A glutamate on one helix of the target holds a stretch of the starting nanobody's CDR3 by its backbone. The target is the plasmid stabilization system protein of Acidicapsa dinghuensis. All structures and binding effects here are computed predictions, not laboratory measurements.

Target: MRIRWLRQALRTLDEEATYIAADDKTAARLVVGRILEAVERLSEQPGAGRPGRVPGTRELVVRNTRYILPYRVRGDTIEILRVFHASRRPPKRW

Starting binder: DVQLVESGGGLVQAGGSLRVSCAASGRTSSIYAMGWFRQAPGKEREFVAAIYLSWDVTYYADSVKGRFTISRDSAKNTVYLQMNSLKPEDTAVYYCAAFLTPVVLSVTEDDEDAYWGQGTQVTVSS

Backbone model:
Amino acid sequence: MRIRWLRQALRTLDEEATYIAADDKTAARLVVGRILEAVERLSEQPGAGRPGRVPGTRELVVRNTRYILPYRVRGDTIEILRVFHASRRPPKRW
Amino acid sequence: DVQLVESGGGLVQAGGSLRVSCAASGRTSSIYAMGWFRQAPGKEREFVAAIYLSWDVTYYADSVKGRFTISRDSAKNTVYLQMNSLKPEDTAVYYCAAFLTPVVLSVTEDDEDAYWGQGTQVTVSS
């Protein structure tokens, strides 16, 4: 299946990476790498996430990180909605 | 909008090393990732290595891990592929790619977010 990163997902990826890198650049690279790898695996397994807290969405937990990837399936495309730290309160909508 | 020029291909003996490079020009500020794919005679184009430019996160195909290293020169929008311990099965045309999104491994036929170079031949003799 095709992957589409929404602009807010790209923005939150960069924001989270920048936050981590302020303390540890090596940790930031590892976390970004795990997130990107998890998204690529979704193209093979679009149902790998759990039902999302926002209706019509799913959420993938990125192993060995504290990040969740809310996403949705639209036709042959998987839309990545955000990169979201699991300790934060989710918004009412993505 | 993005142009890619590969260089550094050639003939090398098995066990040898070669470095290929790819210079990007045009709308380079939009590039999220750059990488290398290769196509051997009678085979489909396959992923080799990529680098995500914001954080220098790297990916490698299993067949090249530990032998190939991708790197970049941020000042020149240039990526390099250092190929060590070369084998005859590494013989291929090596293509540079630039991606406007962080999607590298699941590139599809109509990827308007991907740009490709002309390719550079790498030949590994026994």

Numbering runs sequentially along each chain, not by an antibody scheme. That glutamate, target E40, hydrogen-bonds to binder V104, L105 and S106, while CDR2 covers a helical surface around target A17, V32 and L36. Each mutant is made from the template, the best design so far, and compared with it.

The first change is S to T at position 106, where serine bonds to target E40 through both backbone and side chain. In terms of predicted binding, this makes the binder inferior to the template. The mutant cannot be placed reliably, so crowding by the added methyl is only a guess.

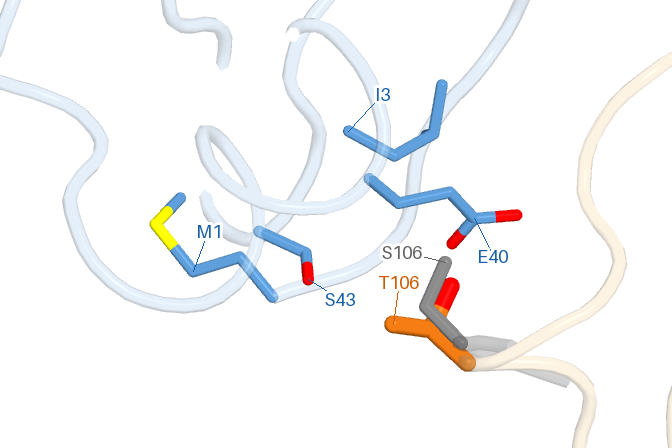
S to T at position 106, laid onto the template's pose, with the old side chain gray, the new one orange, and target M1, I3, E40 and S43 blue. In every panel, a dashed line is a polar contact in that particular model; the text follows the consensus of the predictions, so the two can differ.

Next is S to R at position 54, a CDR2 serine that only grazes target D14. Predicted affinity increases, and this becomes the template. Arginine forms a salt bridge with D14, probably because it has the reach and positive charge that serine lacks.

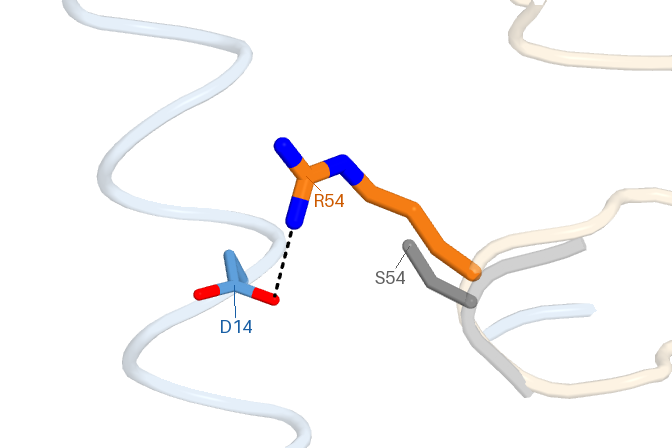
S to R at position 54, with target D14.

P to Q at position 102 replaces a CDR3 proline resting against target W5, L10 and L36. In the model, this renders the binder far less sticky. No dependable pose emerges. A flexible, polar side chain presumably suits this greasy patch poorly, and the loop may miss proline's rigidity.

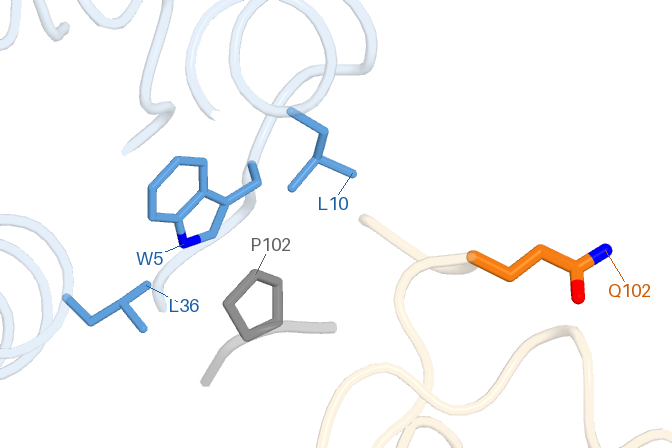
P to Q at position 102, laid onto the template's pose, with target W5, L10 and L36.

W to L at position 55 alters a CDR2 residue that covers target A17 and V32 and bonds through its backbone to target R29. Flagging this one as far looser in prediction. Its placement is uncertain, but leucine is likely too small to fill in for the broad indole ring.

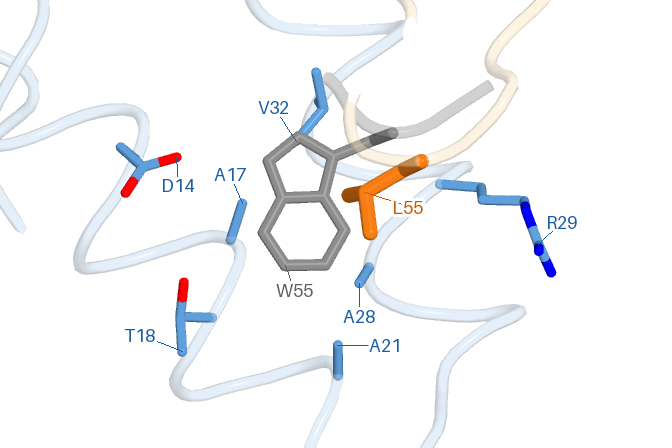
W to L at position 55, with target residues including A17, R29 and V32.

V to S at position 103 swaps a CDR3 valine lying against target I3. Honestly, the mutant looks like a predicted improvement, and it is carried forward. Serine keeps the I3 contact and hydrogen-bonds to target W5, which apparently outweighs the loss of binder S106's side-chain bond to target E40.

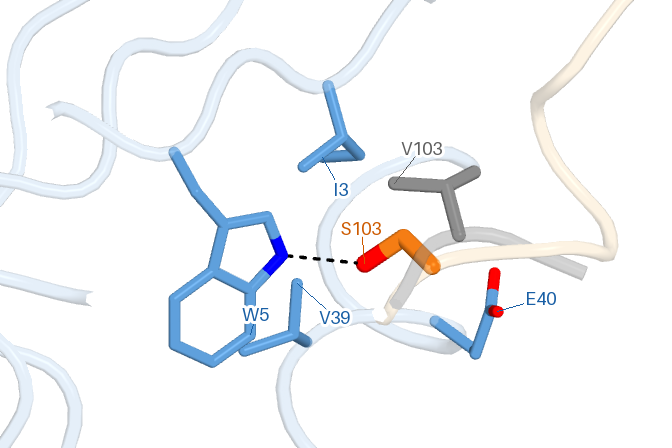
V to S at position 103, with target I3, W5, V39 and E40.

V to K at position 104 changes a residue whose backbone bonds to target E40. For binding, the model rates it far inferior to the template. Lysine makes a salt bridge with E40, but the binder moves, breaking the bonds from its S103 to target W5 and from its L105 backbone to E40. The charge pair seems to cost the loop its alignment.

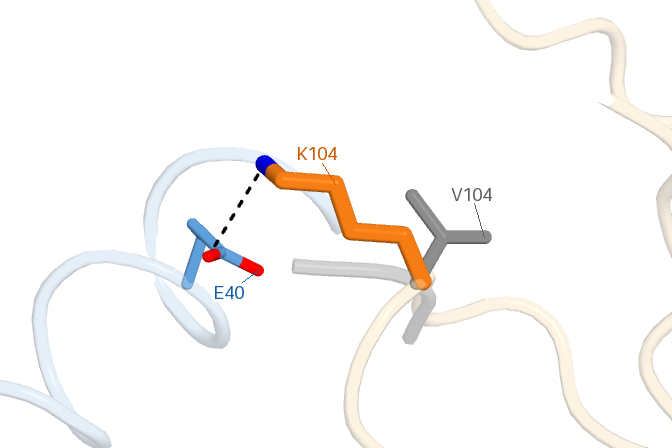
V to K at position 104, with target E40.

In CDR1, Y to H at position 32 replaces a ring that leans on target L10. Computed affinity rises, and histidine joins the template. It still touches L10, while binder W55 gains a hydrogen bond to target D14. The smaller ring may let CDR2 settle more favorably.

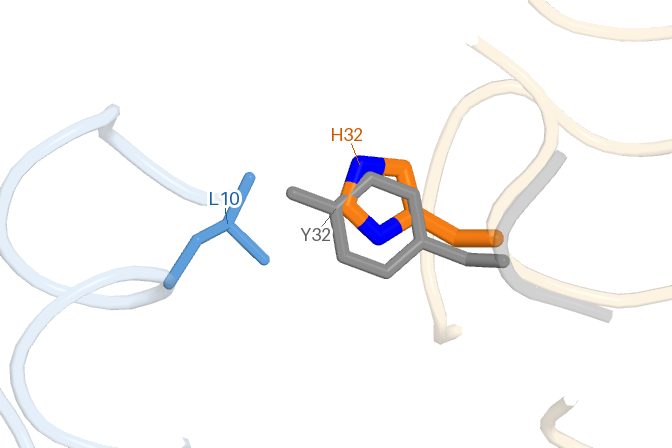
Y to H at position 32, with target L10.

One mutant combines H to Y at position 32, S to V at position 103 and L to I at position 105. On the target, the histidine touches L10, the serine I3 and W5, and the leucine E40. Together the changes render the modelled binder less sticky. The bond to target W5 goes, as do the contacts of binder Y52, W55 and D111 with target L13, D14 and R2, respectively. Undoing two earlier gains could explain this, so isoleucine's own effect is unknown.

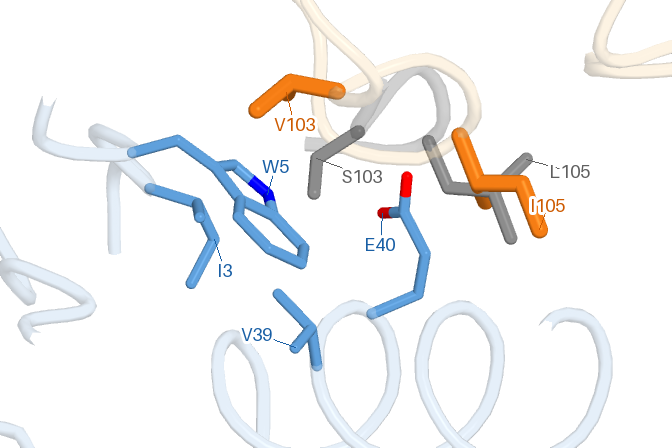
S to V at position 103 and L to I at position 105, with target I3, W5, V39 and E40.

D to Y at position 113 replaces a CDR3 aspartate salt-bridged to target R2. Flagging this as predicted to be much looser than the template. Tyrosine finds no lasting partner, and binder Y52 and P102 lose some packing, although L105 and S106 gain contacts. The charge pair probably helps seat the binder.

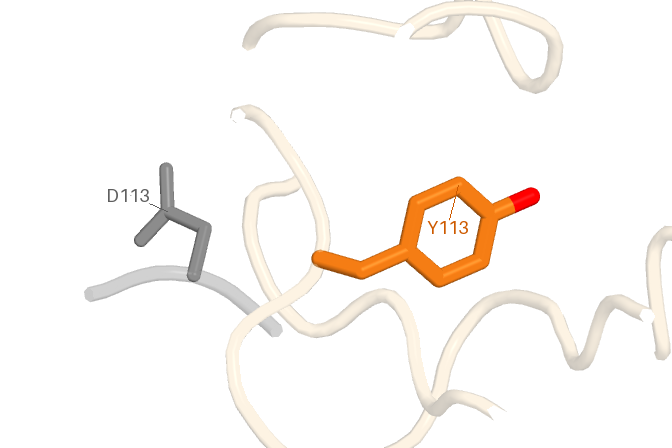
D to Y at position 113, with the old binder laid onto the new pose and no target residue near enough to draw.

V to K at position 104 returns, now alongside binder H32, with the valine backbone still bonded to target E40. Honestly, the prediction looks like a long step backward. This time lysine holds nothing steadily, the binder shifts, and its S103 loses target I3 and W5. The bond from binder W55 to target D14 also goes. Displacement is the common thread and the likely cause.

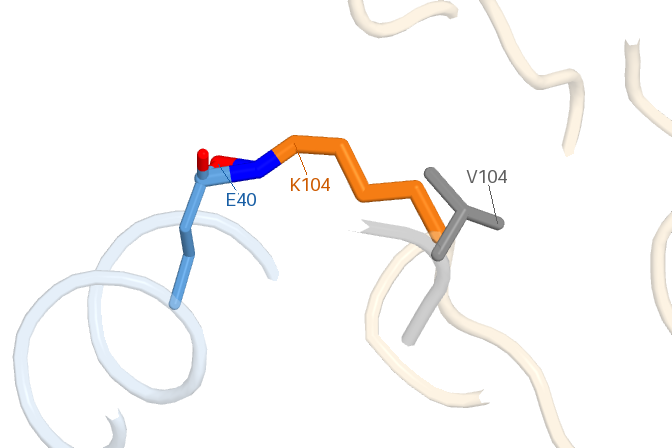
V to K at position 104 in the H32 template, with target E40.

T to S at position 108 trims a CDR3 residue with no persistent target contact. In terms of expected binding, it is on par with the template, which stays. Serine just brushes target R2, and binder D56 loses its backbone bond to target R29. The methyl seems to matter little.

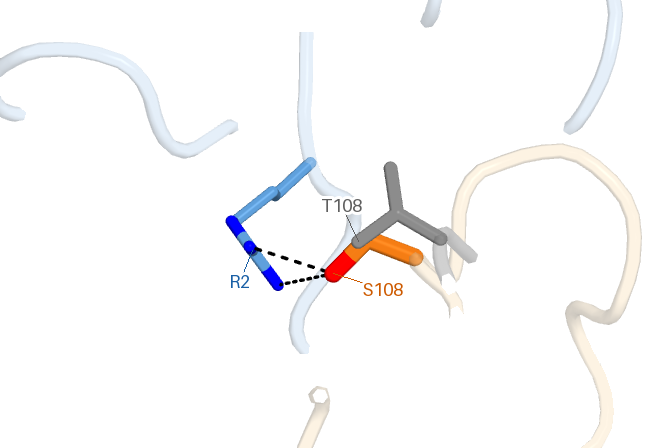
T to S at position 108, with target R2.

S to T at position 103 enlarges the serine that touches target I3 and bonds to target W5. Predicted affinity roughly matches the template's, and serine stays. Threonine trades I3 for packing against target W5, L36, V39 and E40. It keeps the hydroxyl and the W5 bond, which may be what counts.

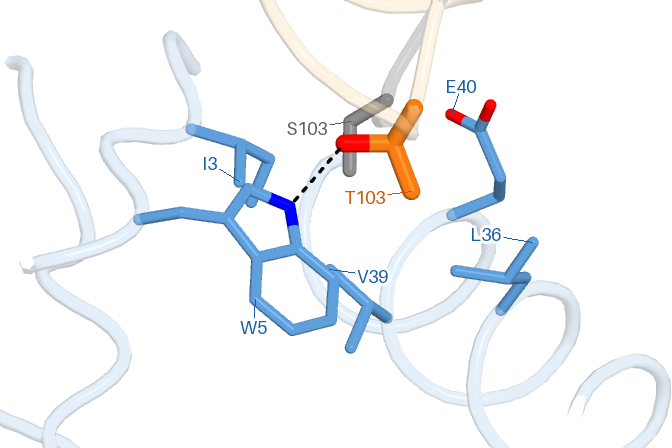
S to T at position 103, with target I3, W5, L36, V39 and E40.

L to H at position 105 replaces a leucine that lies against target E40 and bonds to it through the backbone. In the model, the binder becomes far less sticky. Histidine still lies against E40, but a side-chain hydrogen bond replaces the backbone one, apparently a poor exchange.

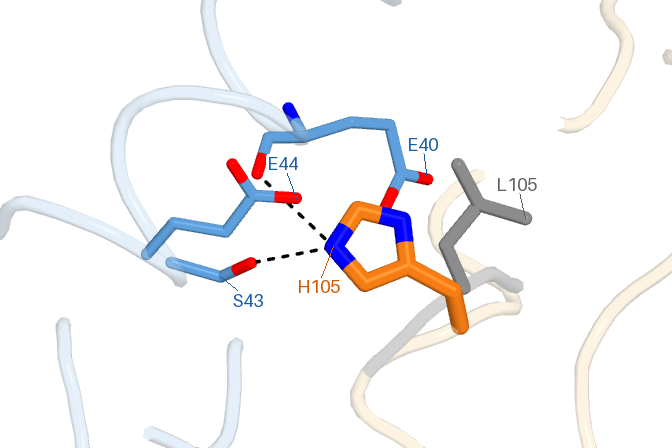
L to H at position 105, with target E40, S43 and E44.

L to N at position 105 starts from the same leucine on target E40. Flagging this as looser by prediction. Both the backbone bond and the packing survive, so the contacts do not explain the drop. Taken with histidine, it suggests that a nonpolar side chain suits this position.

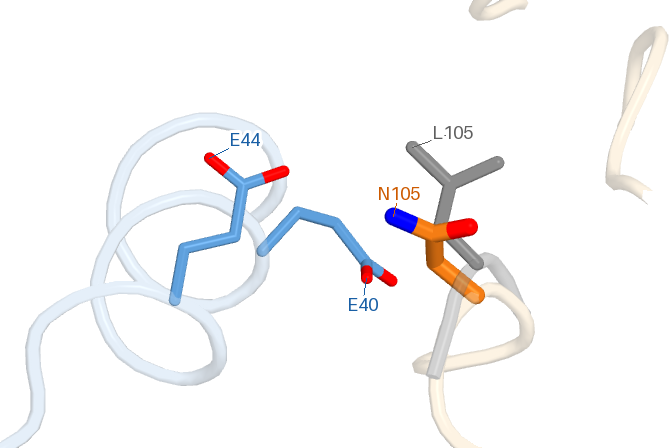
L to N at position 105, with target E40 and E44.

A to S at position 33, T to P at position 58 and T to S at position 108 arrive together, one in each CDR. None of the old residues touches the target consistently. Honestly, the computed result looks like an improvement, and all three enter the template. Proline skims target R29, neither new serine makes a lasting contact, and binder S106 now nestles against target R2 and I3. Loop shape may be responsible, but no single change can take the credit.

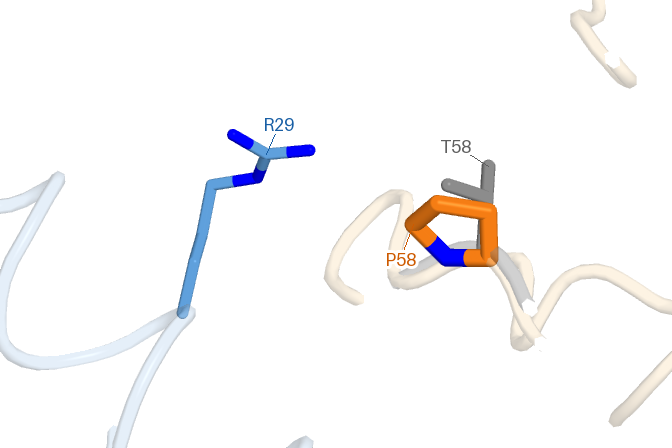
T to P at position 58, with target R29.

Y to V at position 52 replaces a CDR2 ring spanning target L13, V32 and L36. In modelled binding, this makes the binder far inferior to the template. Valine reaches only L36, binder H32 leaves target L10, and binder W55 loses its bond to target D14. New packing by binder R54 and Y59 apparently cannot replace the ring's coverage.

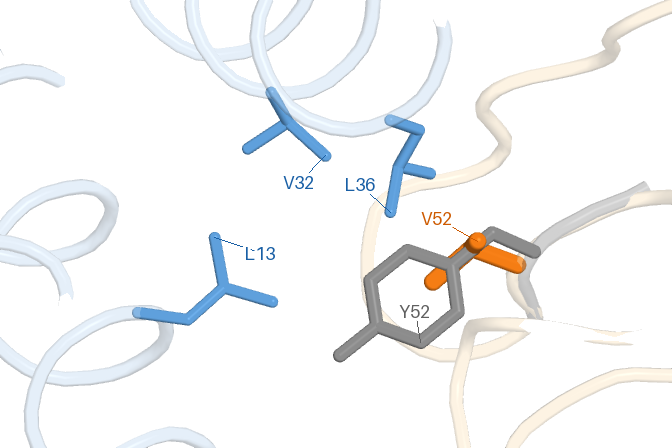
Y to V at position 52, with target L13, V32 and L36.

S to M at position 103 exchanges the serine contacting target I3 and W5. Predicted affinity falls sharply. Methionine only grazes target W5 and L36, and binder V104 and L105 lose their backbone bonds to target E40. A long side chain without a hydroxyl probably pushes the loop out of place.

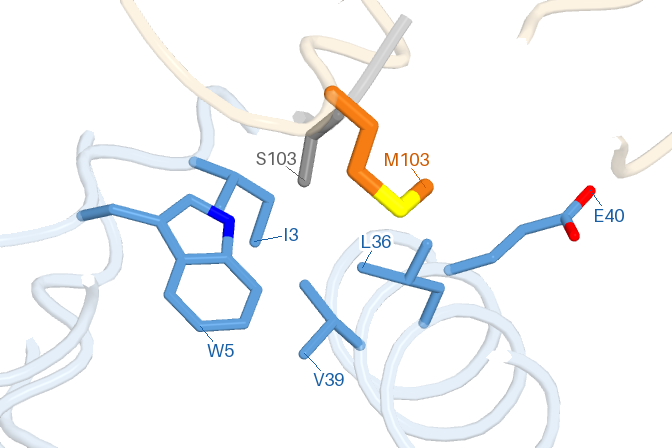
S to M at position 103, with target I3, W5, L36, V39 and E40.

The best design carries H32, S33, R54, P58, S103 and S108. It is predicted to bind far better than the start, with a confidently modelled interface.

Final binder: DVQLVESGGGLVQAGGSLRVSCAASGRTSSIHSMGWFRQAPGKEREFVAAIYLRWDVPYYADSVKGRFTISRDSAKNTVYLQMNSLKPEDTAVYYCAAFLTPSVLSVSEDDEDAYWGQGTQVTVSS

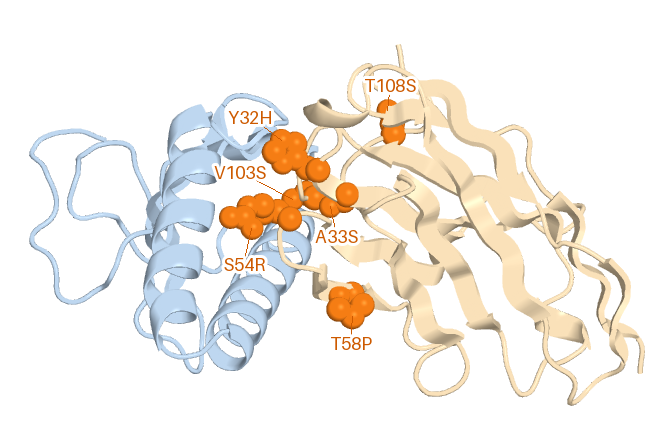
The final complex, with the target pale blue, the binder pale orange and the side chains that differ from the start as orange spheres.

The predictions favor large aromatics at binder positions 52 and 55 over the target's helices, and arginine at 54 facing target D14. Histidine at 32 is preferred to tyrosine beside target L10. In CDR3 they favor proline at 102 against target W5 and L10, a small hydroxyl side chain at 103 bonding to W5, and valine and leucine at 104 and 105 with their backbones on target E40. Serine suits 106, and aspartates at 111 and 113 complement target R2, though only D111 bridges to it in the final model. They disfavor small aliphatic replacements for the CDR2 aromatics, glutamine at 102, a long side chain at 103, polar residues at 105, threonine at 106 and tyrosine at 113. Lysine at 104 is also disfavored, even when it pairs with target E40.